# Minibinder against the Rhodobacterales CMD domain protein

Target, the CMD domain protein from Rhodobacterales: MSFSNDAINAALGIADGSALDRLRALRPEFVAGAEACRAAVLTPDEDLGLSPELRAALGRRVANGGGNARLVEGYPLPTDPELALLAAGDMPDDPALAALARHSDMIANSAAKAGPQDLATLQDAGFTVPQIIALSELLAYTCYQIRVAHGLNLLKEPRP

Starting binder: RRRFSLADDLDEELTDEELREFKEFVEERRDDDDTDEDSRIAIRLLDMAIDEFDGVRVDSDLDESFKRRYAKAIAKALEVIFYILDNIRELRDR

Backbone model:
Amino acid sequence: MSFSNDAINAALGIADGSALDRLRALRPEFVAGAEACRAAVLTPDEDLGLSPELRAALGRRVANGGGNARLVEGYPLPTDPELALLAAGDMPDDPALAALARHSDMIANSAAKAGPQDLATLQDAGFTVPQIIALSELLAYTCYQIRVAHGLNLLKEPRP
Amino acid sequence: RRRFSLADDLDEELTDEELREFKEFVEERRDDDDTDEDSRIAIRLLDMAIDEFDGVRVDSDLDESFKRRYAKAIAKALEVIFYILDNIRELRDR
Repeated sequence: MSFSNDAINAALGIADGSALDRLRALRPEFVAGAEACRAAVLTPDEDLGLSPELRAALGRRVANGGGNARLVEGYPLPTDPELALLAAGDMPDDPALAALARHSDMIANSAAKAGPQDLATLQDAGFTVPQIIALSELLAYTCYQIRVAHGLNLLKEPRP
Repeated sequence: RRRFSLADDLDEELTDEELREFKEFVEERRDDDDTDEDSRIAIRLLDMAIDEFDGVRVDSDLDESFKRRYAKAIAKALEVIFYILDNIRELRDR
């Protein structure tokens, strides 16, 4: 079965039945699994005090940094003004949100440099260990998404 | 442990040397038996990315240059996931 409605296909305009769609359909558990991971990090049954709007704002921030406008559009625009700054790639005034902005930028651009002091900084900003783990998994997904989308875009069949 | 880091130029092909280094990087980290329920999603993404990386490499219908460029993007995604898991493992071990 084709997985033409997943977030990556939608962002890249990968048509149902195209060569790229068929390539991805060779590993349908991979495509379905990525969508399940997306749901788990953005709208988990238990959000741990990290609202879906906050999660989407961080995902949008990472997607903005990756330069793919269509991936950005897959993350809802926040209604809260501080979360809108976060999502746009700007720096929020709230200290906890500013710490998240700096951390997400570091992970997205330089994950190899991350260390225990960076997690301690998040704890000092008020995030609990369970929250930091959930944020880390969100960043793992979004960083994965932007790279897979980039790689698939290099393989994209003729454009309109 | 040797730090593996691909350049951020995702438009380039994964070289044979990078492939060899990436396989070593993965093997060093696969010995981590993961009983950490708190990192379940990241581990799932890791396993899926490894399967996609292997599947792309053996696909005979793809042009070799495209396979290497897509494989580079997937290897870089895997690199990030491994570093995230490494980082939060230390937090959990406290």

All structures and all effects of sequence changes described here were computed rather than measured.

## Beside the target's Leu119 and Ile133

Asn87Leu, applied to the starting binder, yielded a tighter binder in the prediction. Position 87, in the binder's third helix, lay against the target's Ala114, Gly115 and Leu119 both before and after. These offer a largely nonpolar surface, which probably suited leucine better than an amide that needs hydrogen-bond partners. Elsewhere, the binder's Arg3 gained a hydrogen bond to the backbone of target Ala114, and its Arg94 gained one to target Gln123, while its Ala42 and Glu52 lost some packing. This mutant became the current lead.

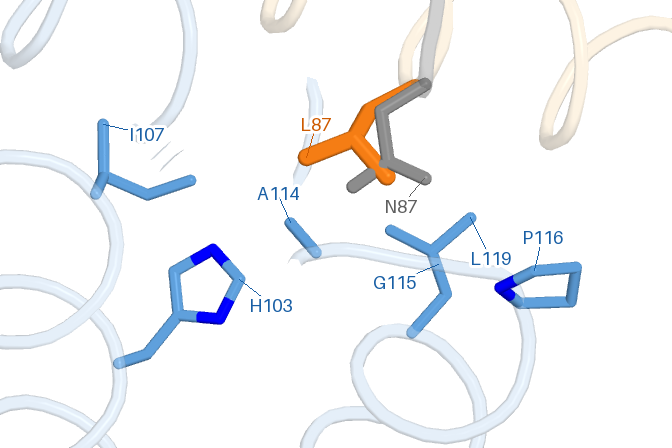
Asn87Leu near target Ala114, Gly115 and Leu119, with the old side chain in gray, the new one in orange and target residues in blue. Here and below, any dashes link polar atoms that lie close in one sampled model; the text counts only contacts that most of the models share.

For Asp38Pro, the predicted call was reduced binding. Both residues rested on the target's Ile133 from the loop just before the binder's second helix, so the contacts did not explain the decline. Proline restricts the backbone and removes a charge, either of which may have mattered. The current lead was kept.

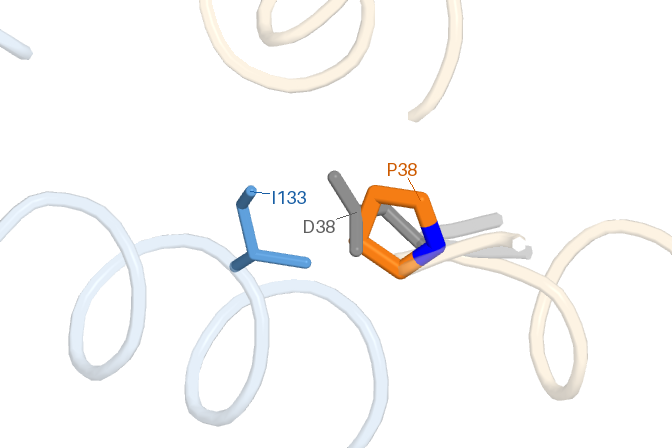
Asp38Pro beside target Ile133.

## Around the target's Tyr144, Arg147 and Leu155

Leu10Met+Glu52Gln improved on the current lead in predicted affinity. In the binder's N-terminal loop, Leu10 had touched the target's His150, and the longer, flexible methionine reached Arg147 as well. In the second helix, Gln52 kept the glutamate's contact with target Phe30 and added packing and a hydrogen bond to Tyr144. The binder's Met48 and Glu90 gave up some contacts. Either replacement could plausibly have helped, but neither was tested alone. Both were carried forward in the new current lead.

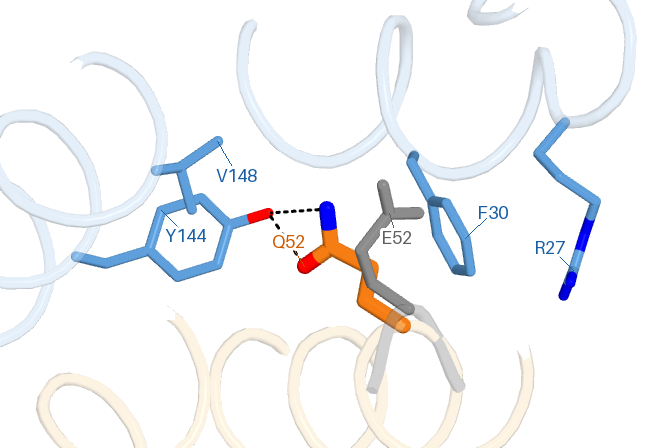
Glu52Gln, one replacement of the pair, with target Arg27, Phe30, Tyr144 and Val148.

Against the current lead, the Lys76Leu mutant lost on predicted affinity. Lysine and leucine alike only grazed the target's Arg147 from the third helix, and the one contact gained was between binder Ile88 and target Ile133. Removing a positive charge near an arginine might have seemed helpful, and the contacts gave no clear reason for the loss. The replacement was dropped.

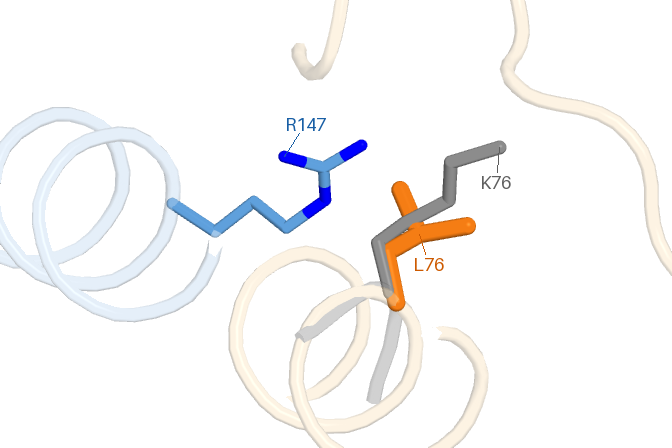
Lys76Leu next to target Arg147.

With Phe66Gln, predicted affinity held. Phe66, early in the third helix, had lain against the target's Leu154 and Leu155, whereas glutamine kept only Leu155. An aromatic ring is a natural partner for leucines, but here it apparently contributed little that glutamine could not. The current lead retained Phe66.

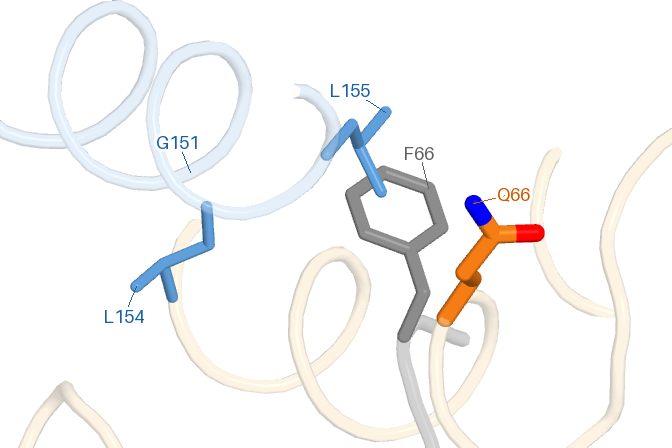
Phe66Gln with target Gly151, Leu154 and Leu155.

## Along the binder's second and third helices

The Arg44Phe mutant, built from the current lead, was predicted to be the weaker binder. Arg44, in the second helix, had touched the target's Cys37, and the ring spread onto Phe30 and Gly33 too. Its neighbors in the binder changed partners: Ile41 lost target Ala40, Gln52 lost Phe30, and Met48 traded Gly33 for Ala34 and Tyr144, while Asp51 formed a salt bridge with target Arg27. The ring may have disturbed existing packing more than it added to it. Arg44 stayed.

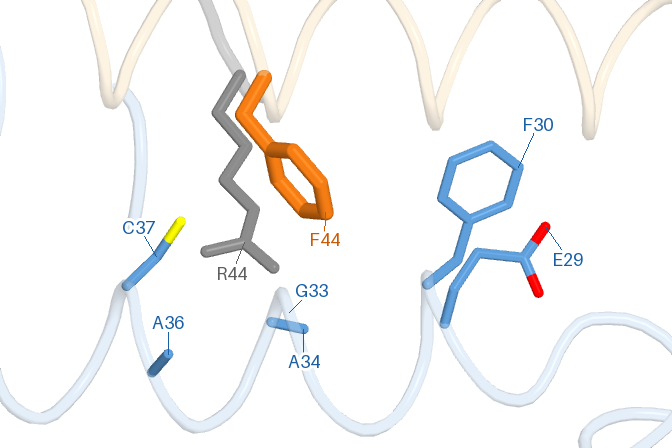
Arg44Phe against target Phe30, Gly33 and Cys37.

Ser39Ala+Ala73Asn yielded a far looser binder in the prediction. At loop position 39, serine and alanine both made only marginal contact with the target's Glu137. In the third helix, Ala73 had just brushed target Arg147 and Gly151, whereas asparagine pressed against Arg147 and hydrogen-bonded to it. The binder's Ala77 lost target Tyr144, and its N-terminal loop made new contacts, including a salt bridge from Asp9 to target Arg147. Crowding at position 73 was one possible cause, but the pair did not isolate it. Neither replacement was kept.

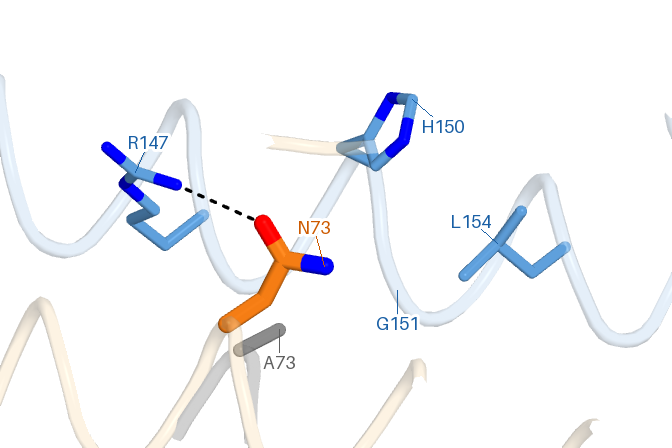
Ala73Asn, one replacement of the pair, with target Arg147, His150, Gly151 and Leu154.

Ile84Val made no appreciable difference to predicted binding. From the third helix, Ile84 had filled a mostly nonpolar site formed by the target's Ile107, Ser136, Leu139 and Ala140. Valine, one carbon smaller, reached only Ser136 and Ala140, and binder Val80 lost target Ala111. New contacts from binder Ile88 to target Ile133 and from binder Glu90 to target Pro116 may have compensated. The current lead kept Ile84.

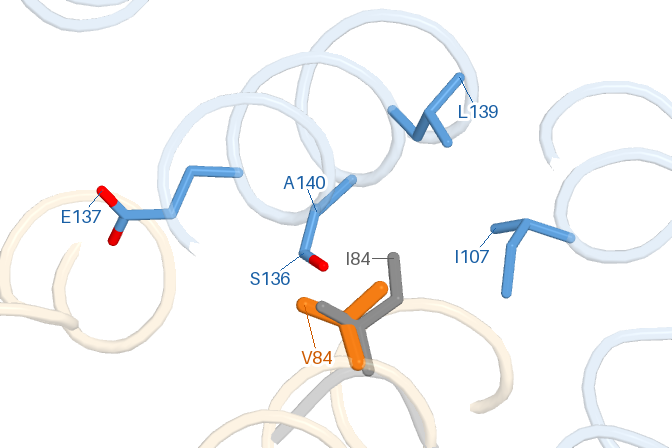
Ile84Val among target Ile107, Ser136, Leu139 and Ala140.

Ile41Arg brought a large decline in predicted affinity. Near the start of the second helix, Ile41 had nestled against the target's Cys37, Ala40, Val41 and Glu137. Arginine preserved the backbone hydrogen bond to Glu137 and added a salt bridge with it, but lost Cys37 and Val41. The ion pair apparently could not repay the loss of compact hydrophobic packing, and the mutant was set aside.

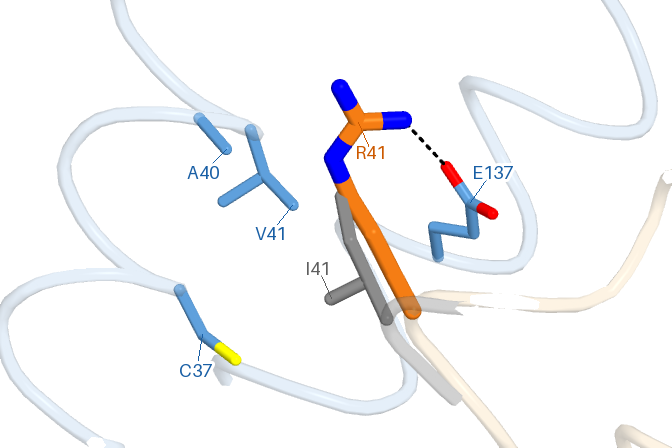
Ile41Arg with target Cys37, Ala40, Val41 and Glu137.

Against the current lead, the Ala49Val mutant lost heavily on predicted affinity. Both side chains met the target's Tyr144 from the second helix. With valine present, however, binder Gln52 lost its packing and hydrogen bond to that tyrosine, and binder Phe66 lost target Leu154. The branched side chain was probably too bulky for a spot where alanine allowed a close approach. Ala49 was retained.

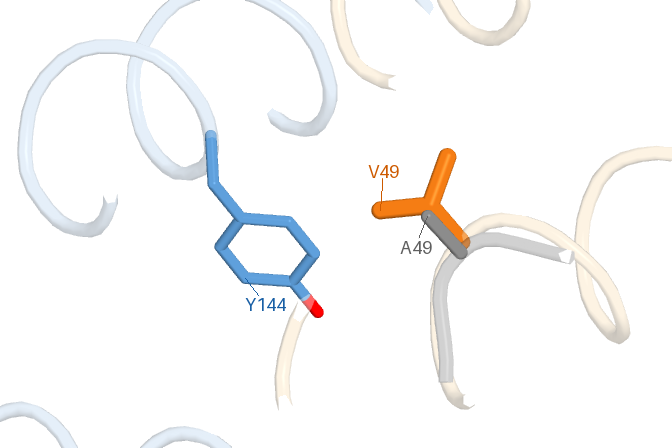
Ala49Val facing target Tyr144.

With Phe66Gln+Ile84Val, predicted affinity stayed about level. As in the single mutants, Gln66 let go of the target's Leu154, and Val84 let go of Ile107 and Leu139. Small shifts elsewhere included new contacts from binder Leu62 to target Leu155 and from binder Lys76 to target Arg147. The two replacements thus appeared tolerable together as well as separately, but neither entered the current lead.

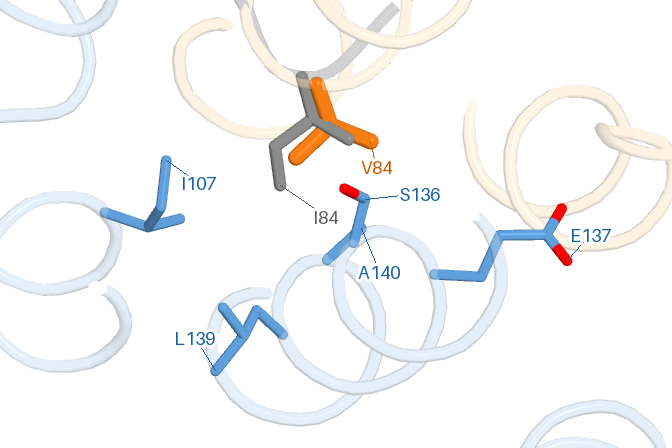
Ile84Val in the double mutant, with target Ile107, Ser136, Leu139 and Ala140.

## The binder's loops and third helix

The Asp61Leu+Glu90Ala mutant was predicted to bind neither more nor less strongly than the current lead. Asp61, in the loop before the third helix, had no consistent target partner, and leucine only skimmed the target's Leu26. Glu90, late in that helix, had lightly touched target Pro116 and Leu119, while alanine stayed just within reach of Leu119. Both positions seemed too peripheral to matter much, although opposing effects could not be excluded. The current lead was unchanged.

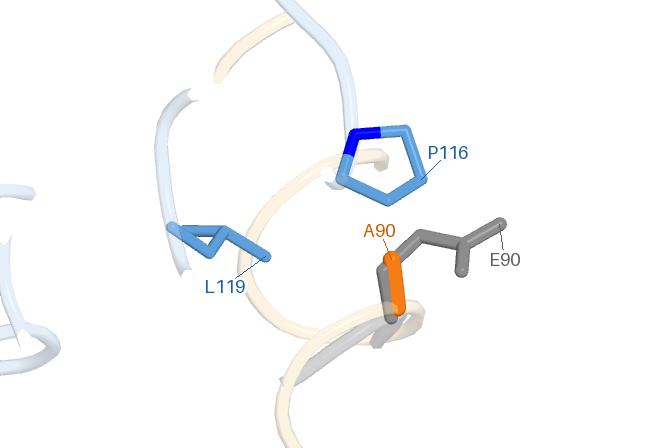
Glu90Ala, one replacement of the pair, near target Pro116 and Leu119.

Ala73Thr yielded a looser binder in the prediction. Where alanine had made only glancing contact, threonine leaned on the target's Arg147 and His150 and hydrogen-bonded to Arg147. Despite a few gains elsewhere, binder Gln52 and Ala77 lost their packing on target Tyr144, and binder Ile41 lost target Val41. Together with the earlier Asn73 mutant, this suggested that a larger polar residue here gained its hydrogen bond at the expense of the surrounding fit. Ala73 stayed.

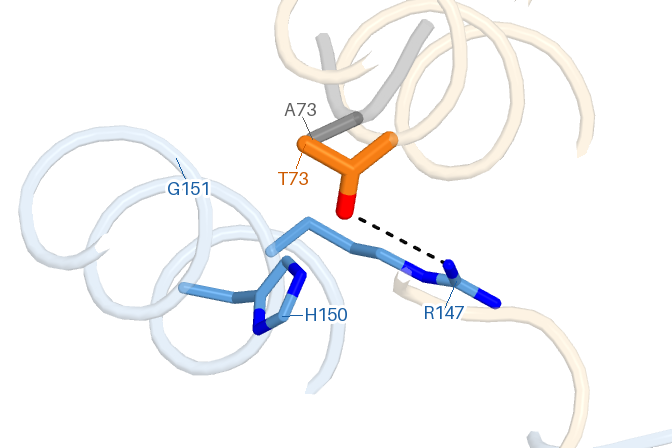
Ala73Thr with target Arg147, His150 and Gly151.

For Leu91Ile, the predicted call was essentially unchanged binding. Leu91, at the end of the third helix, had sat against the target's Leu119, Val129 and Ile132, and isoleucine also reached Gln123 and Ile133. This hydrophobic patch seemed to accept either isomer, with no benefit from the wider reach. Binder Ala77 lost target Tyr144 here too, so that loss alone was unlikely to explain the declines seen with position 73. The current lead kept Leu91.

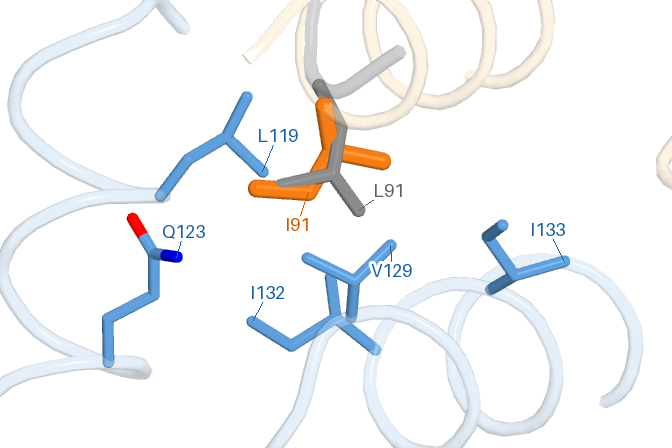
Leu91Ile among target Leu119, Gln123, Val129, Ile132 and Ile133.

Asp38Trp produced a steep decline in predicted affinity. The aspartate in this loop had rested on the target's Ile133, but the mutant could not be placed reliably on the target, so its contacts were unknown. Since proline had also fared worse, the loop may have depended on aspartate's small, polar side chain, with tryptophan's bulk perhaps an added burden. The replacement was discarded.

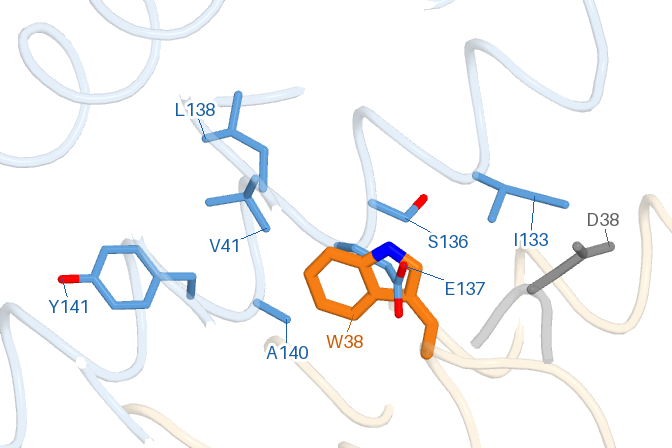
Asp38Trp, laid onto the current lead's pose, with target Val41, Ile133, Ser136 and Glu137.

## The whole interface

The best design overall carried Leu10Met+Glu52Gln+Asn87Leu. It was predicted to bind far better than the starting binder, and its interface was modelled with confidence.

Final binder: RRRFSLADDMDEELTDEELREFKEFVEERRDDDDTDEDSRIAIRLLDMAIDQFDGVRVDSDLDESFKRRYAKAIAKALEVIFYILDLIRELRDR

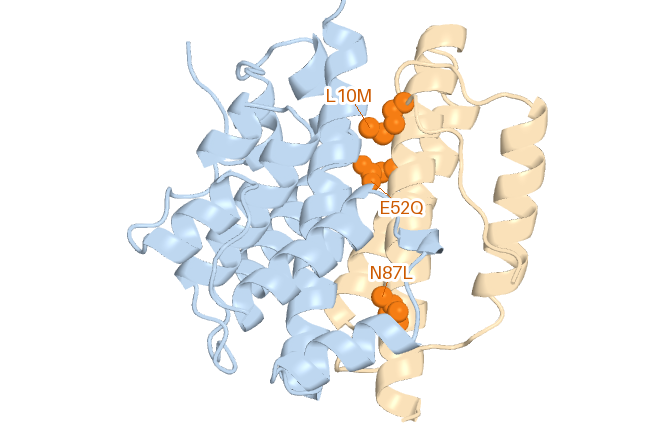
The final complex, with the target in pale blue, the binder in pale orange and the side chains that differ from the start as orange spheres.

## What the target wants

The predictions favored hydrophobic packing from the binder's second and third helices. In the second, compact, nonpolar Ile41 covered the target's Cys37, Ala40 and Val41, while the backbone of binder residues 40 to 42 hydrogen-bonded to target Glu137. Binder Leu45, Ala49, Gln52 and Ala77 gathered around target Tyr144. In the third helix, leucine was preferred to asparagine at 87, and aliphatic residues suited 84 (isoleucine or valine) and 91 (leucine or isoleucine). Binder Met10 and Gln52 were favored as a pair. Binder Leu45, Tyr70, Ala77, Val80 and Tyr83 also lined the interface but were never varied, whereas position 66 tolerated glutamine, and 61 and 90 tolerated a joint change.

The predictions also favored keeping alanine at binder positions 49 and 73, along with Asp38, Arg44 and Lys76. They argued against extra bulk in closely fitted spots, a charge at position 41, and proline or tryptophan at 38. A new hydrogen bond, salt bridge or aromatic contact was generally a poor trade when it disturbed the packing around it.